Editing a nanobody against a putative thymidylate synthase

Our target is a putative thymidylate synthase from Synechococcales, with this sequence: MNQRLQAESLLRVFVRGQLASFYWGQFASSLIDLGLSSDESVDVRVETNASSTRLWLTPKRGSERYVAIVHFNGSKLVCVQ

Our starting binder is a nanobody, numbered sequentially along its chain: QVQLQESGGGLVQAGGSLRLSCAASGSFFETHAMGWYRQAPGKQRELVAHSVSDEPPEYADSVKGRFTISRDNAKNTVYLQMNSLKPEDTAVYYCNALLEVSPNEFTIYWGQGTQVTVSS

In silico complex, binder last:
Amino acid sequence: MNQRLQAESLLRVFVRGQLASFYWGQFASSLIDLGLSSDESVDVRVETNASSTRLWLTPKRGSERYVAIVHFNGSKLVCVQ
Amino acid sequence: QVQLQESGGGLVQAGGSLRLSCAASGSFFETHAMGWYRQAPGKQRELVAHSVSDEPPEYADSVKGRFTISRDNAKNTVYLQMNSLKPEDTAVYYCNALLEVSPNEFTIYWGQGTQVTVSS
């Protein structure tokens, strides 16, 4: 219940942060670089290169995983959540 | 279908002030970021100021304390208040914006520029 809402909120803030970071020059490589954090109930993975950044949130309880992606295709930034 | 329209450039004496405007129009959902760049003759284009959503604005060191960026979100317009102008501020000033043009798709658009000339 609260786990899903918390994850979706963090994904939204991640996406907005990465849009800003890309506008400033490049995607950020970590939540800390975006000024973000998560609690100990979820495992966090961030993968970033010059053209894309991806966040996985894997709650320690349950089988759900949450993903957000920001991808630059050469002309547009495309967000998937 | 998206246009950025700059205005407010011109000729001003050193120590004077100008206010630049840049309005985004056309088919888009929201303005995520807007900013100002400038290019002086013989130099590369450089950042002047950025206004991004909920973040504090960022300024080039050479304009801090003299220039102020602001936004009117209802009009999708960004302003650059330029005070204490110097001859070194002479340049073409360009606006750009990061706009959501389709759901979850963002594009950077550039204006055509407005000339600012500061005479000594």
């Amino acid at each position: 219940m609260n786990q899903r809402l918390q994850a979706e909120s963090l994904l939204r803030v991640f996406v907005r942060g990465q849009l800003a970071s890309f506008y400033w020059g490049q995607f950020a490589s970590s939540l800390i670089d975006l000024g973000l954090s998560s609690d100990e109930s979820v495992d966090v993975r961030v993968e970033t290169n010059a053209s894309s950044t991806r966040l996985w949130l894997t709650p320690k309880r349950g089988s759900e995983r949450y993903v957000a992606i920001v991808h630059f295709n050469g002309s547009k930034l495309v967000c998937v959540q | 279908q998206v246009q950025l329209q700059e205005s407010g450039g011109g000729l001003v004496q050193a120590g004077g002030s100008l206010r630049l405007s840049c309005a985004a129009s056309g088919s888009f959902f929201e303005t995520h970021a807007m900013g100002w760049y400038r290019q002086a003759p013989g130099k590369q284009r450089e950042l002047v100021a950025h206004s991004v959503s909920d973040e504090p604005p960022e300024y080039a060191d050479s304009v801090k304390g003299r220039f102020t960026i602001s936004r009117d979100n209802a009009k999708n317009t960004v302003y650059l208040q330029m005070n204490s102008l110097k001859p070194e501020d002479t340049a073409v000033y360009y606006c750009n914006a990061l706009l959501e043009v389709s759901p979850n798709e963002f594009t950077i658009y550039w204006g055509q520029g407005t000339q600012v000339t500061v005479s000594s």

Everything I say about structures and binding comes from computation, and none of it has been measured.

We begin with the binder edits V52I, E55F and F106Y. Val52, in CDR2, rests against the target's Ala20, Tyr23 and Trp24, and Glu55 grazes that tryptophan. Phe106, in CDR3, lies against target Leu19, Leu77 and Cys79, with a backbone hydrogen bond to Leu77. This candidate behaves as an improved binder in the prediction and becomes the template, the design we build on. Ile52 and Tyr106 keep the old contacts, Phe55 covers target Ala20 and Trp24, and binder His32 and Asp54 gain polar links to target Arg16. We can't credit any single edit.

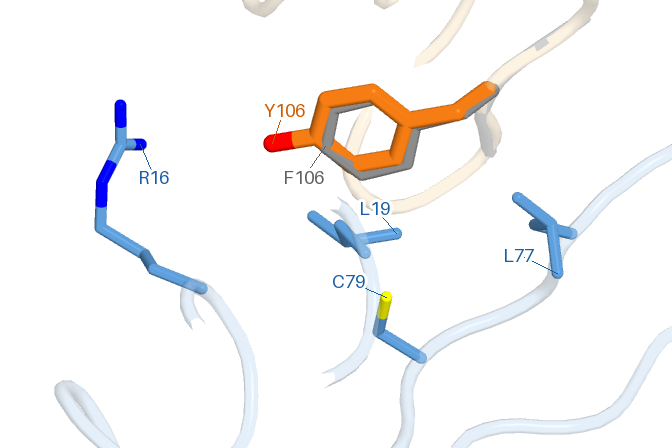
Here is F106Y, old side chain gray and new orange, with target Arg16, Leu19, Leu77 and Cys79 in blue. These views use one predicted model apiece and draw its polar contacts as dashes; the text counts only contacts that most of the models share.

Next come A33W, I52P and E105Q. Ala33, in CDR1, touches target Tyr23, Ile52 meets the same helix, and Glu105 forms a salt bridge with target Lys76. With these in place, predicted binding is far weaker than for the template, so we drop them. No reliable bound structure emerges, and I can only suggest that tryptophan crowds the site, proline distorts CDR2, or the lost charge matters.

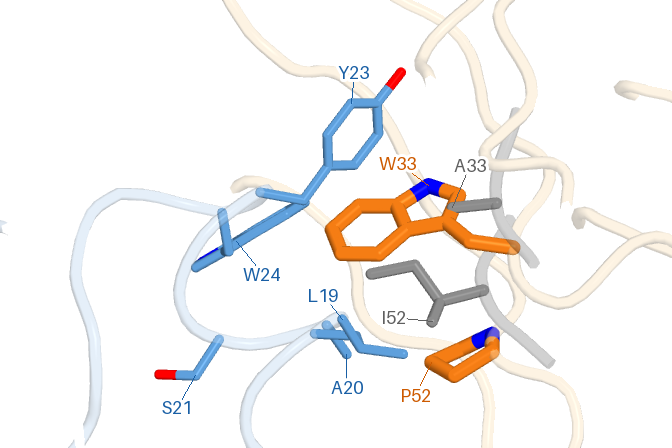
A33W and I52P are shown with target Leu19, Ala20, Ser21, Tyr23 and Trp24.

Now take N104V. Asn104, in CDR3, touches Cys79 on a target strand, and their backbones are hydrogen bonded. I'd call N104V a predicted loser for binding, and the template stays. Valine keeps both interactions, and binder Glu58 even gains contact with target Trp24, so the contacts don't explain the loss.

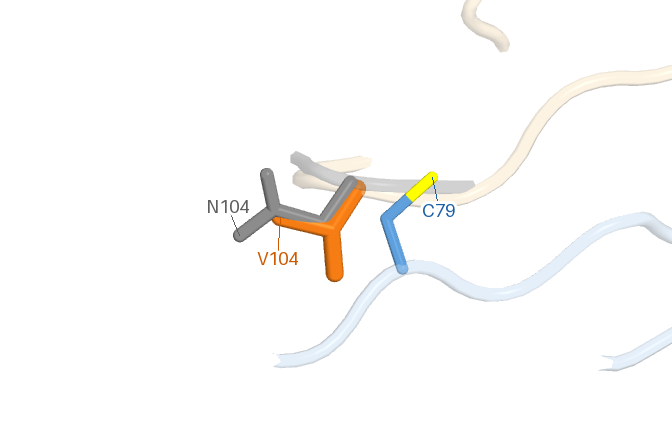
N104V is shown beside target Cys79.

S53G removes a CDR2 side chain that only brushes target Arg16. Checked in silico, it looks like a downgrade, so we keep serine. Glycine has no lasting contact, and binder His32 loses a hydrogen bond to that arginine. Perhaps a more flexible loop holds this region less well.

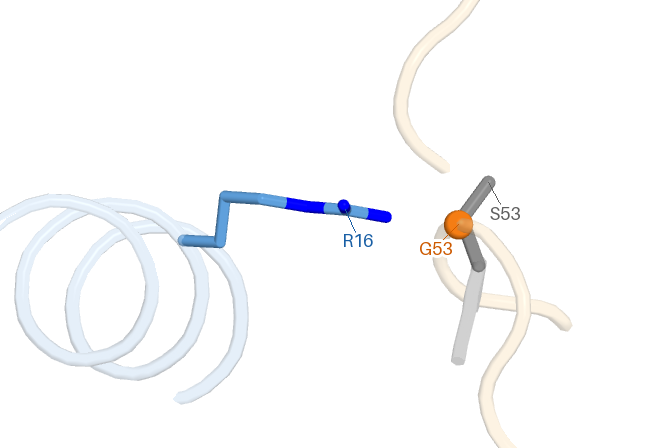
S53G is shown beside target Arg16.

I52A shortens the side chain lying against target Ala20, Tyr23 and Trp24. In this candidate, the modelled bond with the target is stronger than in the template, and we carry it forward. Alanine only skims target Ala20 and Trp24, while binder Glu58 now reaches the tryptophan. A smaller residue may let its neighbours settle against the helix, although N104V produced that same new contact without benefit.

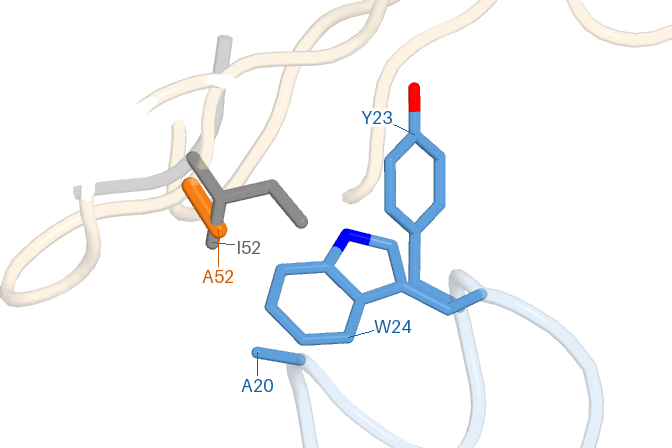
I52A appears with target Ala20, Tyr23 and Trp24.

Then we have H32F with E58K. His32, in CDR1, touches target Arg16 and Leu19 and hydrogen bonds to the arginine, backbone included. Glu58 leans on target Trp24. Predicted affinity increases over the template, and we adopt both edits. Phe32 gives up the hydrogen bonds but spans target Arg16, Leu19 and Ala20, and Lys58 stays on the tryptophan. Binder Phe55 gains target Arg16, while binder Leu98 leaves target Leu19. Broader nonpolar coverage of the helix may help, but either edit could be responsible.

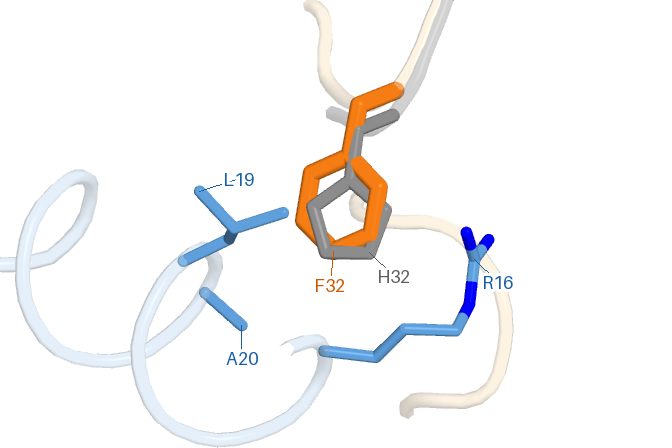
H32F appears with target Arg16, Leu19 and Ala20.

Over in CDR3, consider L98F and Y106N. Leu98 sits against target Tyr23 and Leu77, and Tyr106 against target Leu19 and Cys79. The candidate behaves as a severely compromised binder in the model, and we set it aside. Phe98 adds target Leu19, while Asn106 keeps its backbone bond but loses target Cys79. Removing one ring could leave a gap, or adding the other could cause crowding.

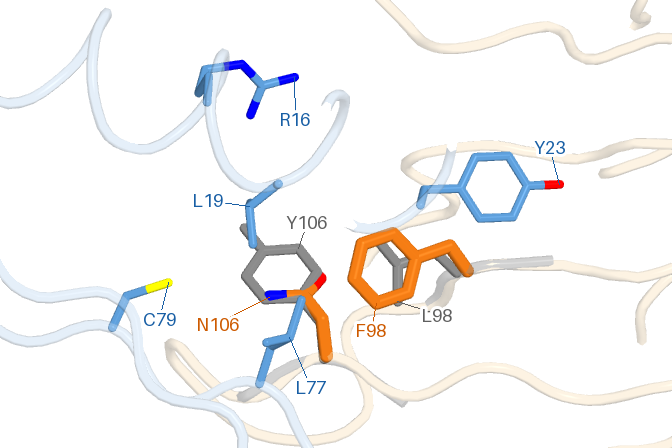
Y106N and L98F are drawn with target Arg16, Leu19, Tyr23, Leu77 and Cys79.

Y106L changes only that tyrosine, the one spanning target Leu19 and Cys79. With it in place, computed binding is weaker than for the template, so tyrosine stays. Leucine retains target Leu19 and the backbone bond to Leu77, but misses Cys79. Being hydrophobic seems insufficient here, and it probably takes a ring's reach to join helix and strand.

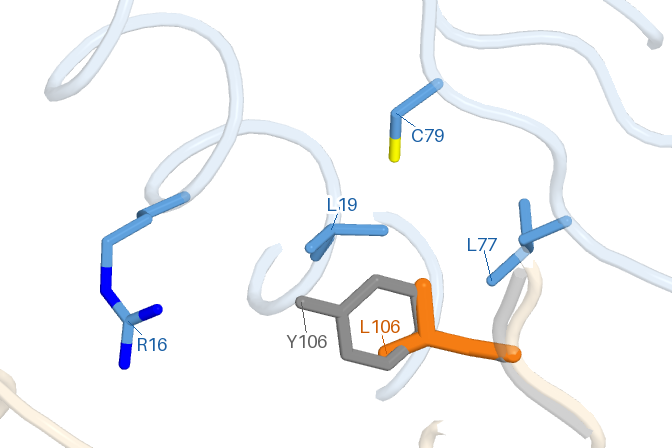
Y106L is drawn with target Arg16, Leu19, Leu77 and Cys79.

Our next candidate combines F32I, N104M and T107Y. Phe32 covers target Arg16, Leu19 and Ala20, Asn104 pairs with target Cys79, and Thr107 grazes target Ser75 and Lys76. I'd call this a heavy loser for predicted binding, and we leave it behind. Met104 preserves the pairing and Tyr107 lies against target Lys76, but Ile32 holds only target Leu19, and binder Phe55 slips off target Arg16. Uncovering the helix may be part of the cost.

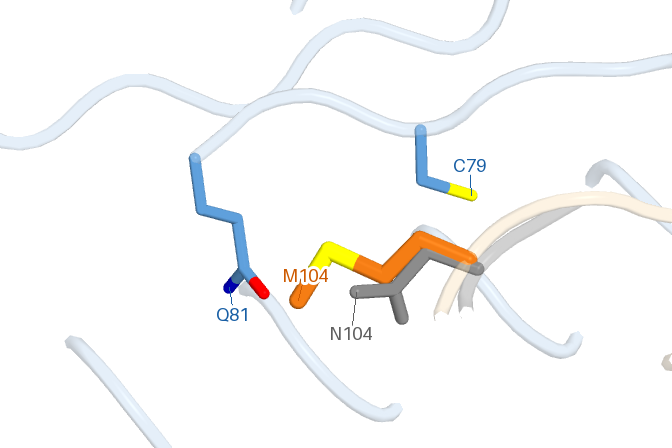
N104M is shown with target Cys79 and Gln81.

Now consider D54W, F55Y and E105L. Asp54 and Glu105 form salt bridges with target Arg16 and Lys76 respectively, and Phe55 lies over target Arg16, Gly17 and Ala20. Checked computationally, this looks like a major downgrade, and the template stands. Trp54 still touches the arginine, Leu105 meets target Lys76 and Val78, and Tyr55 trades target Arg16 for Trp24. Both salt bridges vanish, as does one between binder Glu30 and target Arg16. I suspect that nonpolar contact is a poor substitute for pairing those charges.

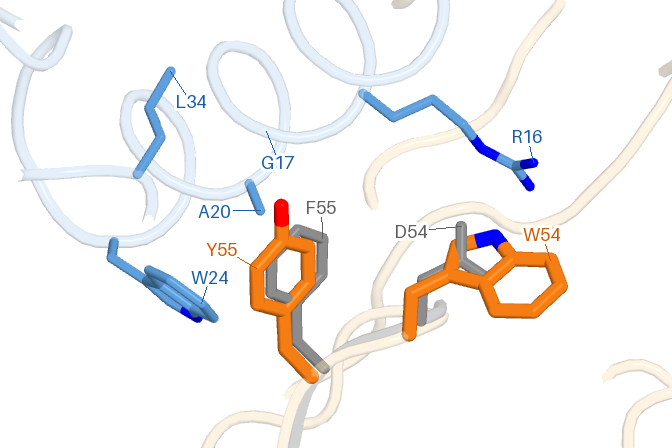
F55Y and D54W appear with target Arg16, Gly17, Ala20, Trp24 and Leu34.

E30Q, F32Y and T107D come together. Glu30 makes that bridge to target Arg16, Phe32 lies along the same helix, and Thr107 skims the target loop at Ser75 and Lys76. In this candidate, the predicted bond with the target is far weaker than in the template, so none is kept. Gln30 loses steady contact, Tyr32 adds a hydrogen bond to the arginine's backbone, and Asp107 touches target Lys76. Binder Phe55 and Leu98 also lose target Arg16 and Leu77 respectively. The missing salt bridge is a plausible cause, though it isn't isolated.

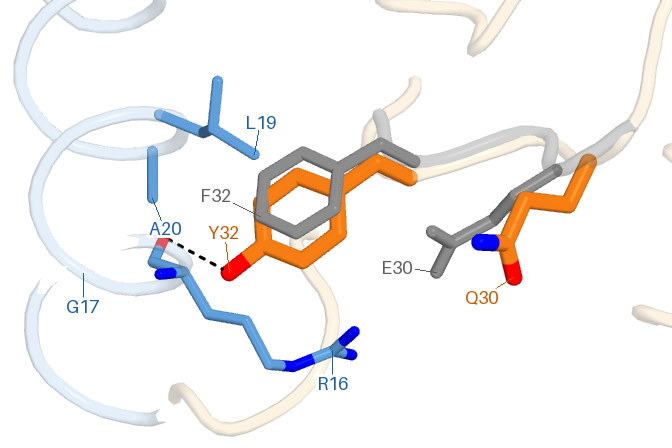
F32Y and E30Q appear with target Arg16, Gly17, Leu19 and Ala20.

What about F32I alone, replacing the ring over target Arg16, Leu19 and Ala20? Expected affinity decreases relative to the template, and we keep phenylalanine. Again isoleucine reaches only target Leu19, and binder Phe55 loses the arginine, suggesting that a flat ring covers this surface better than a branched chain. The loss is smaller than when N104M and T107Y came along, so one or both probably added harm.

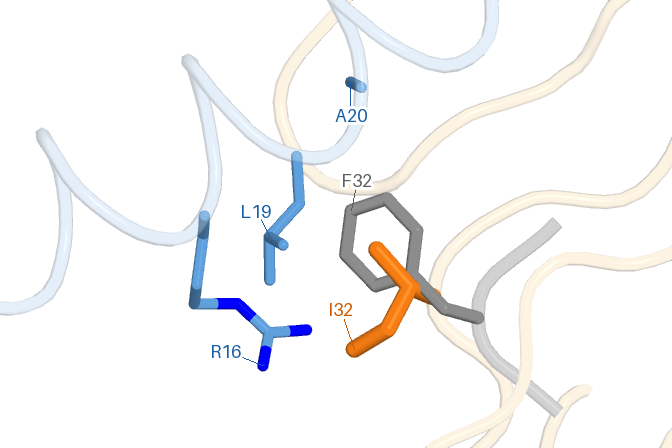
F32I is drawn with target Arg16, Leu19 and Ala20.

F55R puts a charged side chain where phenylalanine covers target Arg16, Gly17 and Ala20. In the prediction it behaves as a binder equivalent to the template, which we retain. Arg55 merely brushes target Gly17, Ala20 and Leu34, while binder Ala52 and Leu98 close onto target Ala20 and Leu19 respectively. Those adjustments may compensate, or the ring may contribute little.

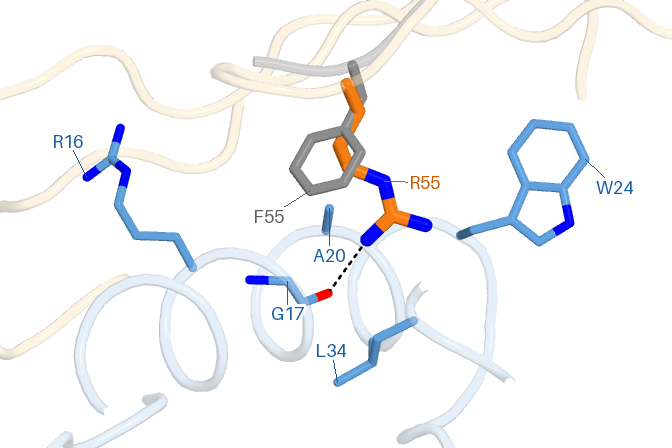
F55R is drawn with target Arg16, Gly17, Ala20, Trp24 and Leu34.

Then come E30I, F32S and L98I. Glu30 pairs with target Arg16, Phe32 covers that part of the helix, and Leu98 meets target Tyr23 and Leu77. With these in place, modelled binding is far weaker than for the template, and we discard them. The placement is too uncertain to read contacts from, but losing a charge and a ring together could undo CDR1's grip.

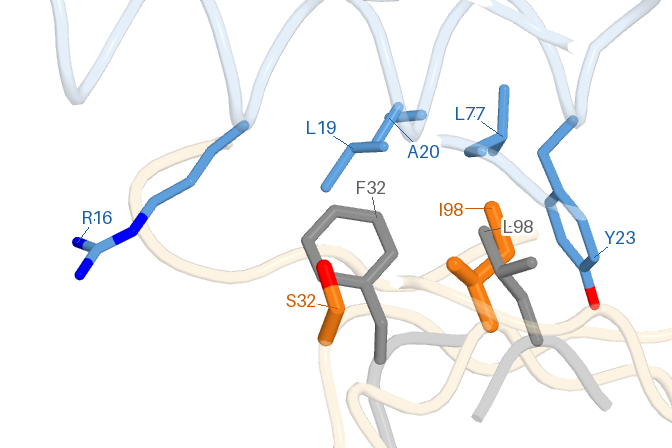
L98I and F32S are shown with target Arg16, Leu19, Ala20, Tyr23 and Leu77.

Y106V returns us to the tyrosine against target Leu19 and Cys79. On the prediction, I'd call it a loser by a wide margin, and we pass it over. Valine keeps target Leu19 and the backbone bond to Leu77, but not Cys79. Binder Ser53 gains a hydrogen bond to target Arg16, yet binder Phe55 loses that arginine and Phe32 loses target Ala20. Valine is shorter than leucine and fares worse, which fits a need for reach.

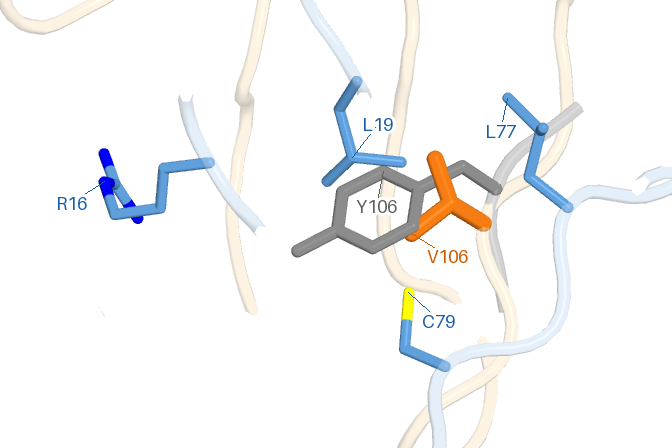
Y106V is shown with target Arg16, Leu19, Leu77 and Cys79.

L98I by itself moves a branch in the side chain touching target Tyr23 and Leu77. Checked in silico, it looks like a step down, so leucine stays. Isoleucine keeps both partners, and binder Asn96 gains a backbone hydrogen bond to target Tyr23. The contacts offer no explanation, though branching nearer the backbone might fit less comfortably.

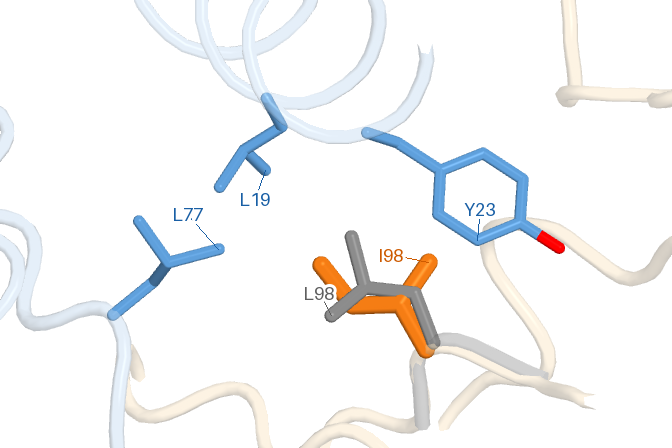
L98I is shown with target Leu19, Tyr23 and Leu77.

The best design overall carries H32F, V52A, E55F, E58K and F106Y. It is predicted to bind far better than the start, with a confidently modelled interface, and reads: QVQLQESGGGLVQAGGSLRLSCAASGSFFETFAMGWYRQAPGKQRELVAHSASDFPPKYADSVKGRFTISRDNAKNTVYLQMNSLKPEDTAVYYCNALLEVSPNEYTIYWGQGTQVTVSS

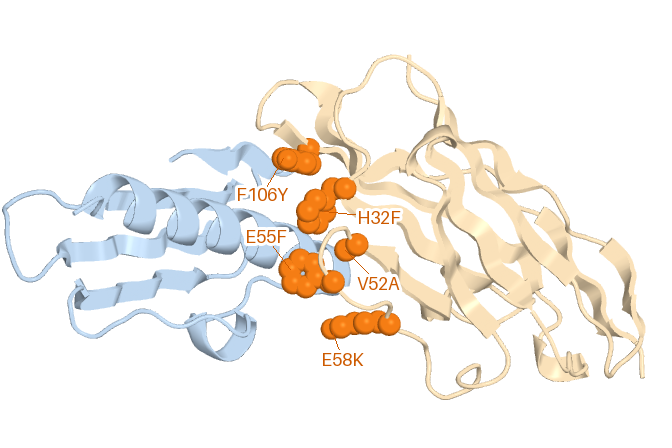
The whole final complex shows the target in pale blue, the binder in pale orange, and side chains that differ from the start as orange spheres.

So what does this target want? Along its helix, the predictions favor phenylalanine at binder position 32, covering target Arg16, Leu19 and Ala20, with acidic binder residues at 30 and 54 pairing with the arginine. In CDR2 they prefer a small alanine at 52 and serine over glycine at 53, while 55 accepts phenylalanine or arginine. Around target Tyr23 and Trp24, the binder supplies packing from Ala33, His50 and Lys58 and hydrogen bonds from Asn96 and the Gly35 backbone, none tested alone.

Along the target's strand, the predictions favor leucine at binder position 98 and an aromatic ring at 106, each reaching from helix to strand, with backbone pairing from Asn104 and Tyr106 and a salt bridge from Glu105 to target Lys76. They disfavor isoleucine at binder positions 32 and 98, valine at 104, and smaller side chains at 106. They also argue against removing the acidic partners, though that warning rests only on combined edits.